Nanobody swaps on a helical face of FlgN

A phenylalanine on one helix of the flagellar protein FlgN, from Rhodospirillales, marks the site examined here. Around it, nonpolar side chains alternate with acidic and basic ones. The binder is a nanobody of 126 residues. All structures and binding outcomes below come from computation, and none has been measured.

Target sequence: MNPNNKVNDLITVTGRLIEILARENEALSERDIGVVHKLLDEKAALSRVYETRFKCLAENPEILAQTDFELRDQLREVGKHVESLIDKNAKLLRTAIETNQRVIDMIAEAVKEQQPSAGTYGANAVTAQDGAAAGGRRVSLSLDQTL

Starting nanobody: DVQLVESGGGLVQAGGSLRLSCAASGFTFRILLMYWGRQAPGKGREWVSGISTGKGKTAYASSVKGRFTISRDNAKNTLYLQMNNLKPEDTALYYCVKIVRSPSVPTPIPVFLWYWGQGTQVTVSS

Backbone model:
């Protein structure tokens, strides 16, 4: 594949990731858990392609050697943009996870005060709030995103 | 805070040699790719040489192949450029670039960070 085409392809994939991240960040800010959930599969798929394409570029320094400077600058600029969105995404997700942890802690403390059937509730609180153990509003975030 | 500092530039006669280095401080992320670029006065930027961290694969611009050698010291995260048989057309500001991968926790999306130095001047007199 032509080196310019490889870099253009990565720029395109990064642009699609920017769109998904912007939509997810807006949804997280608005606590729209339904939109966040609907984006999970596409976000995961684009993230894998983005990482694979970047690794190929990094493993083959001749690609950048043979790429027009304008395309190198474009790649850097979309990289800056996606970096800021990923940073914002991480902060929003961290806040949501922390909020869930406080809820788990509050439930565990209430269980210690003689709630006979709630002994298993705290262990499942993140997923149980999805599953039906409690009827409250929840944030549906992927906690297996820790890398 | 990550900073890249180039050194080893200076004034040298044609046919001479210089060894450039690019040191990083505050570096905690996995480096994927490192390269040298240069910019001569009144001219556009030129890619000079690169090296990958995984396989150690190198690449050189045709104008420097056989004269310049890129290498690295992984323990010190330092990049080197040995420049031999220097020519007046090699006169430029030489800068290093490091591209690193940092996972973005809790999101699974990696962050690919581009770090640039301010450069070190190489001047080759005839």
């Amino acid at each position: 594949m032509n080196p310019n085409n490889k870099v253009n392809d990565l720029i395109t994939v990064t642009g699609r990731l920017i769109e998904i991240l912007a939509r997810e960040n807006e949804a997280l800010s608005e606590r729209d858990i339904g939109v966040v959930h609907k984006l999970l599969d596409e976000k995961a798929a684009l993230s894998r392609v983005y990482e694979t394409r970047f690794k190929c570029l990094a493993e083959n320094p001749e690609i950048l050697a043979q790429t027009d400077f304008e395309l190198r600058d474009q790649l850097r600029e979309v990289g800056k943009h996606v970096e800021s969105l990923i940073d914002k995404n991480a902060k929003l997700l961290r806040t949501a996870i922390e909020t869930n942890q406080r809820v788990i802690d509050m439930i565990a403390e209430a269980v210690k005060e003689q709630q006979p059937s709630a002994g298993t509730y705290g262990a499942n609180a993140v997923t149980a709030q999805d599953g039906a153990a409690a009827g409250g509003r929840r944030v549906s975030l992927s906690l297996d995103q820790t890398l | 805070d990550v900073q890249l500092v180039e050194s080893g530039g200076g004034l040298v006669q044609a046919g001479g040699s210089l060894r450039l280095s690019c040191a990083a401080s505050g570096f905690t992320f996995r480096i994927l790719l490192m390269y040298w670029g240069r910019q001569a006065p009144g001219k556009g930027r030129e890619w000079v040489s690169g090296i990958s961290t995984g396989k150690g694969k190198t690449a050189y611009a045709s104008s420097v192949k056989g004269r310049f050698t890129i290498s690295r010291d992984n323990a010190k995260n330092t990049l080197y450029l040995q420049m031999n048989n220097l020519k007046p057309e090699d006169t430029a500001l030489y800068y290093c670039v490091k591209i690193v991968r940092s996972p973005s926790v809790p999101t699974p999306i990696p962050v690919f960070l581009w770090y640039w130095g301010q450069g070190t001047q190489v001047t080759v007199s005839s």

Residues are numbered sequentially along each chain, without an antibody numbering scheme. In the starting model, the binder's I99, F112 and W114, all in CDR3, meet that phenylalanine, target F54. CDR1 and CDR2 lie against target A58 to E62, while framework R45 pairs with target D73. Each trial alters the leading design of the moment, called the incumbent, and is compared with it.

1. With the swap G50V in CDR2, predicted affinity falls sharply. The binder's glycine only grazes target P61, and the valine variant cannot be placed reliably on the target. A branched side chain may need room that this close approach does not offer. The starting design remains the incumbent.

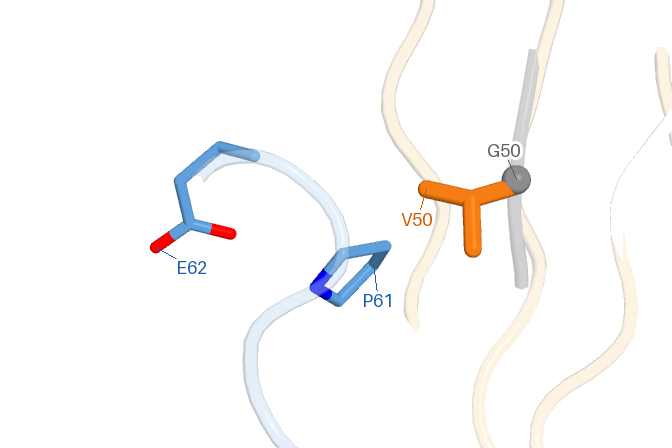
G50V laid onto the earlier pose near target P61 and E62, with the old side chain in gray, the new one in orange and target residues in blue. Only one of the repeated predictions is pictured each time, with dashes for its possible hydrogen bonds; the text counts only contacts that most of the models share.

2. R101S/P103R, in CDR3, makes the modelled interaction much stronger. Binder R101 forms a salt bridge with target E51, whereas P103 has no lasting contact. Afterwards S101 is free of the target and R103 takes over the bridge, despite the like charge of target K55 nearby. Binder T107 also gains target I86. The arginine may reach E51 more comfortably from its new position, though neither swap is tested alone. Both are carried forward.

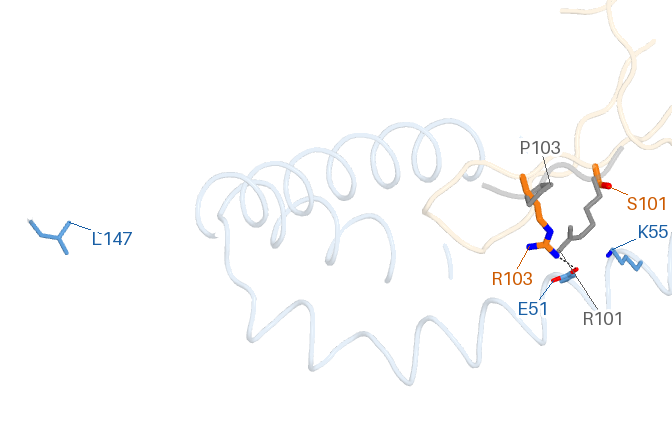
R101S/P103R with target E51, K55 and L147.

3. For G50M/V111K, predicted affinity drops steeply. In CDR2, M50 reaches target E59 and P61; in CDR3, K111 keeps the valine's contacts with target E83 and I86 and adds a salt bridge to D87. However, the binder shifts, and its R45 loses target F69 and D73. Crowding at position 50 would agree with trial 1, but the two swaps cannot be separated, and neither is kept.

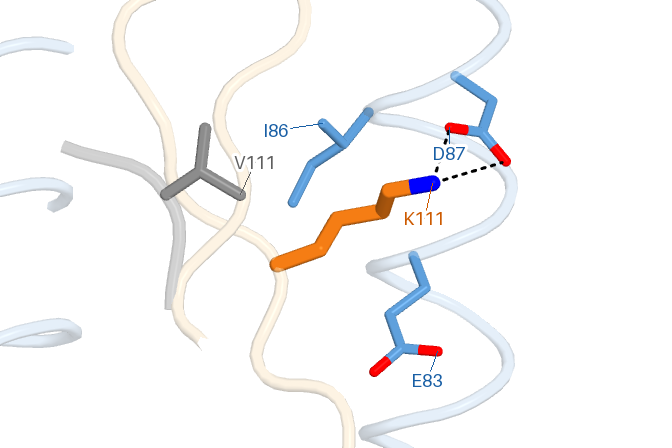
V111K with target E83, I86 and D87, the old binder laid onto the new pose.

4. I109H, in CDR3, greatly weakens the modelled interaction. The binder's isoleucine nestles among target L17, L21, K43, S47, Y50 and I86, a largely nonpolar pocket between helices. With histidine, no dependable pose emerges. A flat, polar ring probably suits this pocket less well than an aliphatic side chain, and I109 stays.

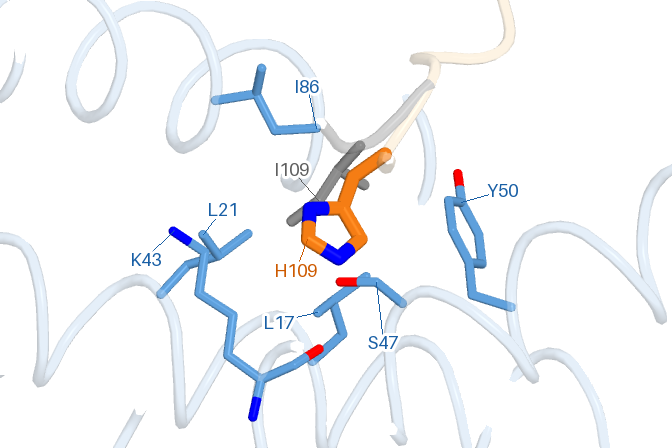
I109H laid onto the earlier pose, among target L17, L21, K43, S47, Y50 and I86.

5. Under S52Y, in CDR2, predicted affinity falls a long way. The binder's small serine rests against target E59 and P61, where the helix breaks into a short turn. The tyrosine variant has no trustworthy placement, plausibly because its ring cannot fit so close to the turn. The incumbent stands.

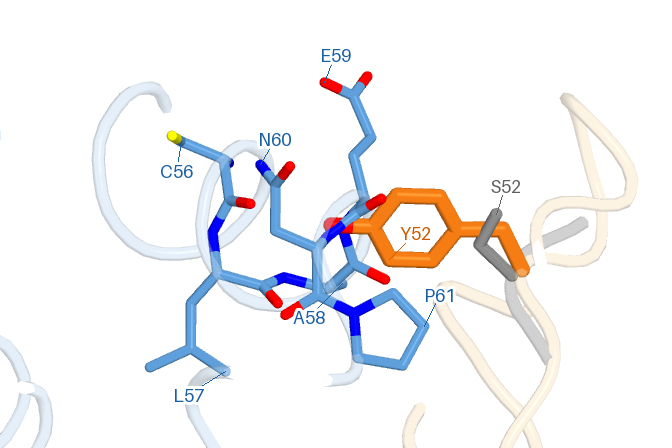
S52Y laid onto the earlier pose, beside target C56 through P61.

6. The CDR2 pair S52M/K57L leaves the modelled interaction much weaker. Besides replacing the serine next to target E59 and P61, it removes a lysine that hydrogen-bonds to target N60, touches P61 and forms a salt bridge with E62. Leucine can make neither polar link, and methionine adds bulk. The variant's pose is uncertain, and either swap could be responsible. Both are discarded.

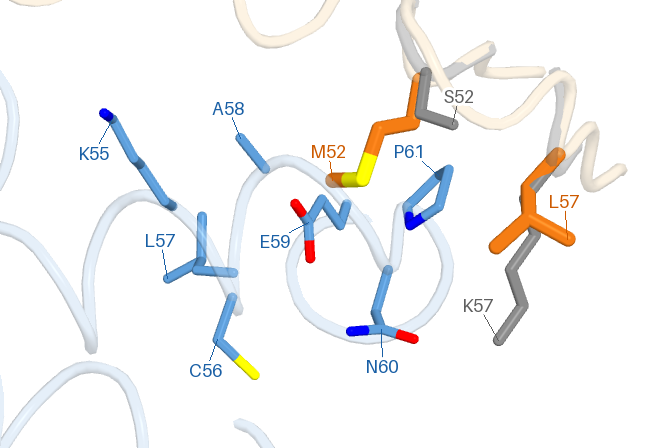
S52M/K57L laid onto the earlier pose, beside target K55 through P61.

7. W114D, in CDR3, brings a large fall in predicted affinity. The binder's tryptophan covers target F54, L64, L75 and R76. Aspartate forms salt bridges with target R72 and R76 but abandons the three nonpolar residues, and binder W47 loses target P61 and R72. Ion pairs near solvent apparently cannot repay the loss of a broad hydrophobic contact, so W114 is retained.

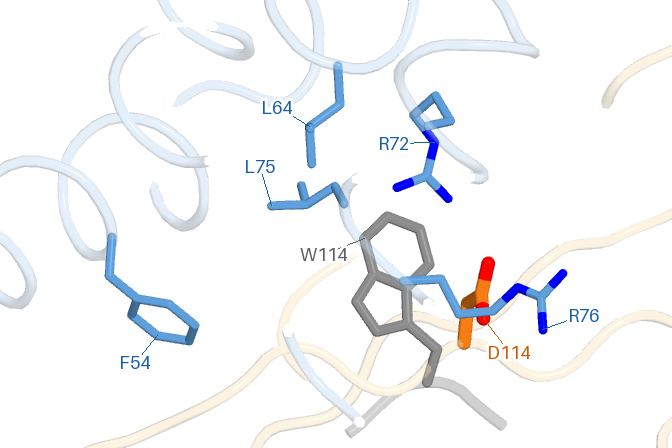
W114D with target F54, L64, R72, L75 and R76.

8. With S52T/P106F, the modelled interaction gets far weaker. In CDR2, T52 keeps the serine's contacts with target E59 and P61. In CDR3, F106 touches target R94 and I97, where proline meets A90, L93 and R94, and the backbone hydrogen bonds from binder V105 to R94 and from binder T107 to A90 disappear. This suggests a disturbed CDR3 loop, although the threonine may also contribute. The pair is dropped.

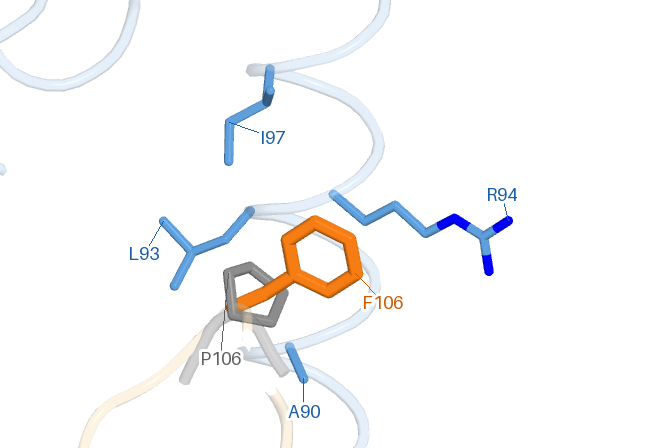
P106F with target A90, L93, R94 and I97.

9. T58D, in CDR2, leaves predicted affinity essentially unchanged. Threonine and aspartate alike only brush target P61, so the new charge has no evident partner. Binder T107 loses its links to target I86 and A90, far from the swap and at no apparent cost. The incumbent keeps its threonine.

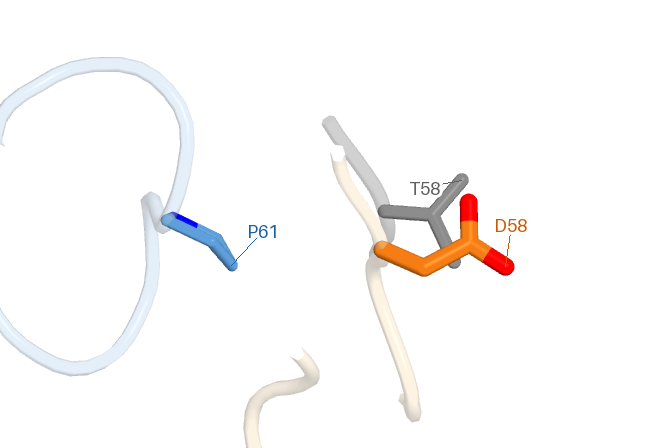
T58D beside target P61.

10. With L113R, in CDR3, predicted affinity rises. The binder's leucine lies against target E83 without answering its charge. Arginine preserves that contact and forms salt bridges with both E83 and D87, which sit one helical turn apart. Nearby, binder T107 gains a hydrogen bond to target K43, while V105 and P106 let go of target R94. Matching the acidic patch is the likely benefit, and this variant becomes the incumbent.

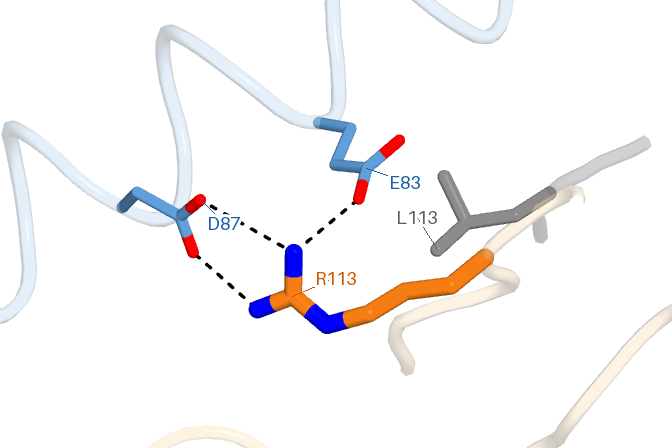
L113R with target E83 and D87.

11. L32Y, in CDR1, makes the modelled interaction considerably weaker. The binder's leucine fits against target F54 and A58, whereas the tyrosine variant finds no convincing pose. A longer, rigid side chain ending in a hydroxyl may be unable to reproduce that fit. Leucine is kept.

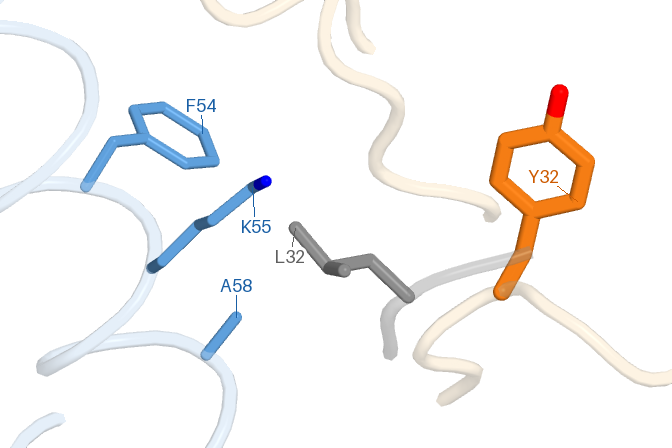
L32Y laid onto the earlier pose, near target F54, K55 and A58.

12. After F112L, in CDR3, predicted affinity is much lower. The binder's phenylalanine spans target Y50, E51, F54 and K55, while leucine reaches only Y50 and F54. The pose moves, and binder T107 trades its hydrogen bond with target K43 for others to N89 and A90. The ring seems to fill this stretch of helix in a way leucine cannot, and the swap is set aside.

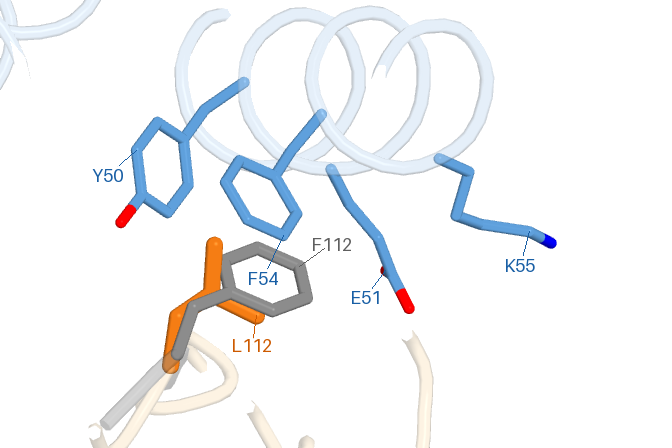
F112L with target Y50, E51, F54 and K55.

13. P106I/V111I, both in CDR3, weakens the modelled interaction. Binder I106 touches target L93 and R94 in place of the proline's L93 and I97, and I111 adds target E83 to the valine's contact with I86. The binder also loses the bridge from R45 to target D73 and the hydrogen bond from T107 to target K43. This trial alone cannot apportion the loss, and the incumbent is unchanged.

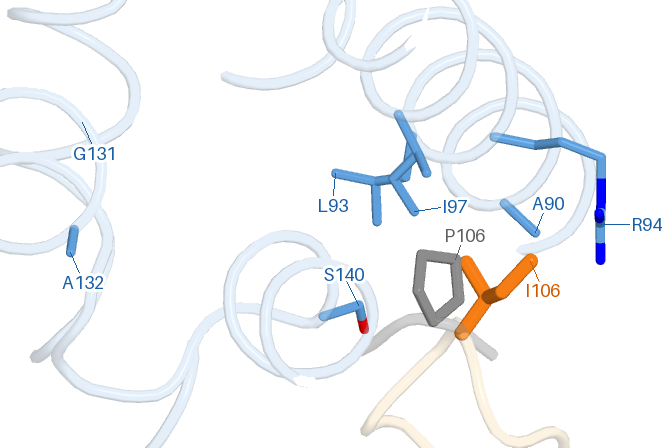
P106I with nearby target residues, including A90, L93, R94 and I97.

14. With L33N/I99L, predicted affinity falls heavily. In CDR1, N33 replaces a nonpolar contact with target A58 by a hydrogen bond to its backbone. In CDR3, L99 keeps target F54 and adds A58. The binder settles differently, its L32 leaving target A58 and its R45 losing target D73. Either added polarity or altered branching could upset the fit, and neither swap goes forward.

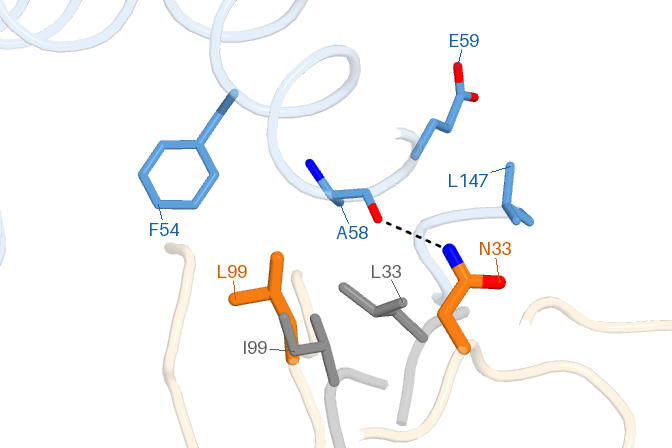
L33N/I99L with target F54, A58, E59 and L147, the old binder laid onto the new pose.

15. V111I alone leaves the modelled interaction about as strong as before. The binder's isoleucine keeps target I86 and again reaches E83, with no other contact changing. Since the extra carbon is tolerated, the loss in trial 13 probably comes from P106I, perhaps because proline's rigid ring shapes the loop. Valine remains in the incumbent.

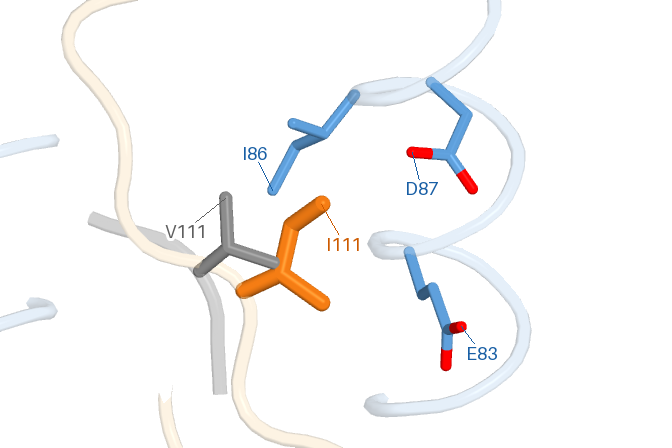
V111I with target E83, I86 and D87.

16. The swap K55R, in the binder's CDR2, makes no appreciable difference to predicted affinity. Neither lysine nor arginine holds a persistent contact with the target, and the charge is conserved, so there is little for the interface to register. It is not adopted.

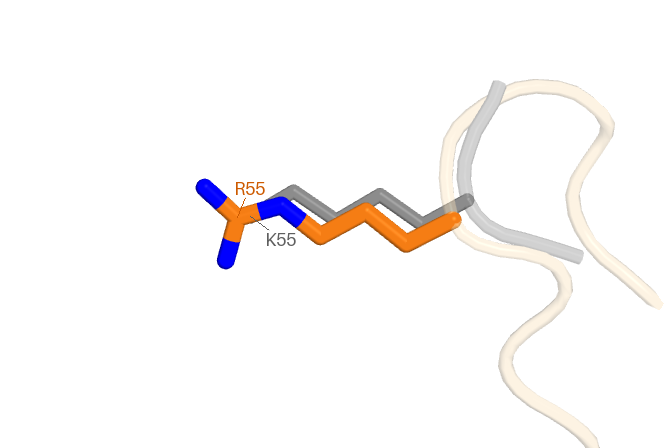
Binder K55R, with no target residue close enough to be drawn.

17. L32M, in CDR1, sends predicted affinity far down. The binder's methionine retains target A58 but loses F54, and in CDR3, T107 gives up target K43 and L93. Taken with the tyrosine in trial 11, this suggests that the position needs leucine's compact, branched shape, and that hydrophobicity alone is insufficient. L32 stays.

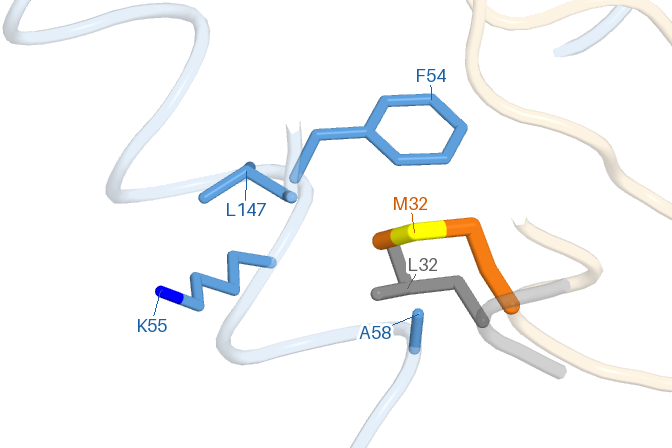
L32M near target F54, K55, A58 and L147.

18. For F112Y, in CDR3, the modelled interaction is far weaker. The swap adds only a hydroxyl to the ring lying against target Y50, E51, F54 and K55, yet the variant cannot be positioned with confidence. The hydroxyl may lack space or a partner. Since leucine also fares poorly, the site appears to select closely for size and shape, and phenylalanine is retained.

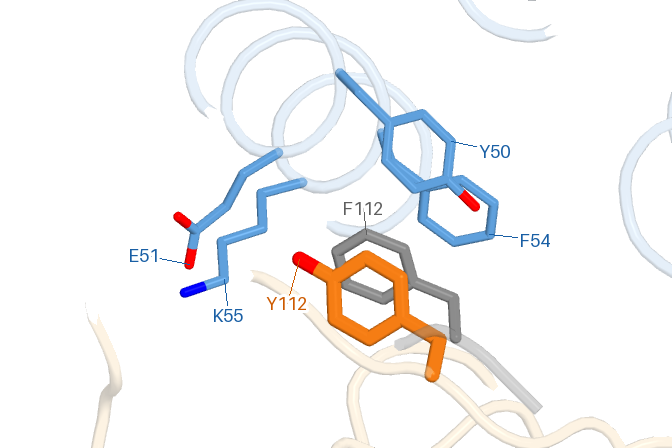
F112Y laid onto the earlier pose, with target Y50, E51, F54 and K55.

The best design overall is the incumbent from trial 10, carrying R101S/P103R/L113R. Its predicted affinity is far above that of the starting nanobody, and its interface is modelled with confidence.

Final nanobody: DVQLVESGGGLVQAGGSLRLSCAASGFTFRILLMYWGRQAPGKGREWVSGISTGKGKTAYASSVKGRFTISRDNAKNTLYLQMNNLKPEDTALYYCVKIVSSRSVPTPIPVFRWYWGQGTQVTVSS

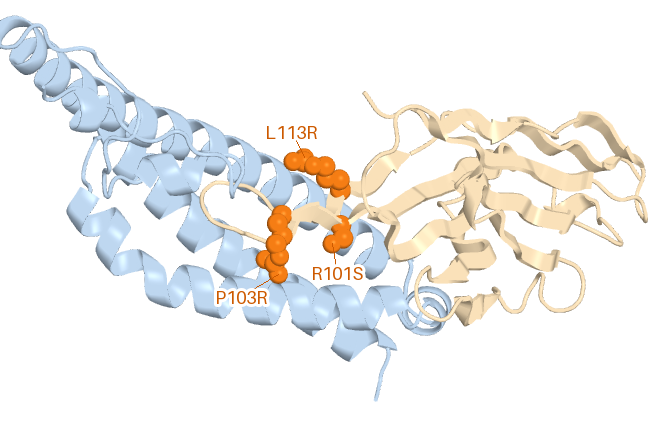
The final complex, with the target in pale blue, the binder in pale orange and side chains that differ from the start as orange spheres.

Against this target, the predictions favor a closely fitted nonpolar core with charge matched at its edges. The core consists of binder L32, F112 and W114 around target F54, together with I109 beside target K43 and I86. These positions call for leucine, phenylalanine, tryptophan and isoleucine respectively, as even similar replacements at 32 and 112 are costly in the models. Proline appears preferable at binder position 106, against target L93 and I97, while 111 accepts valine or isoleucine.

At the edges, the predictions favor arginine at binder position 113, facing target E83 and D87, and arginine at 103 with serine at 101, facing target E51. The salt bridges from binder K57 to target E62 and from binder R45 to target D73 persist in the best design, though neither is tested alone. The models argue against enlarging binder G50 or S52 beside target P61, putting a polar ring in the pocket of I109, or giving up nonpolar coverage of target F54 in exchange for new salt bridges.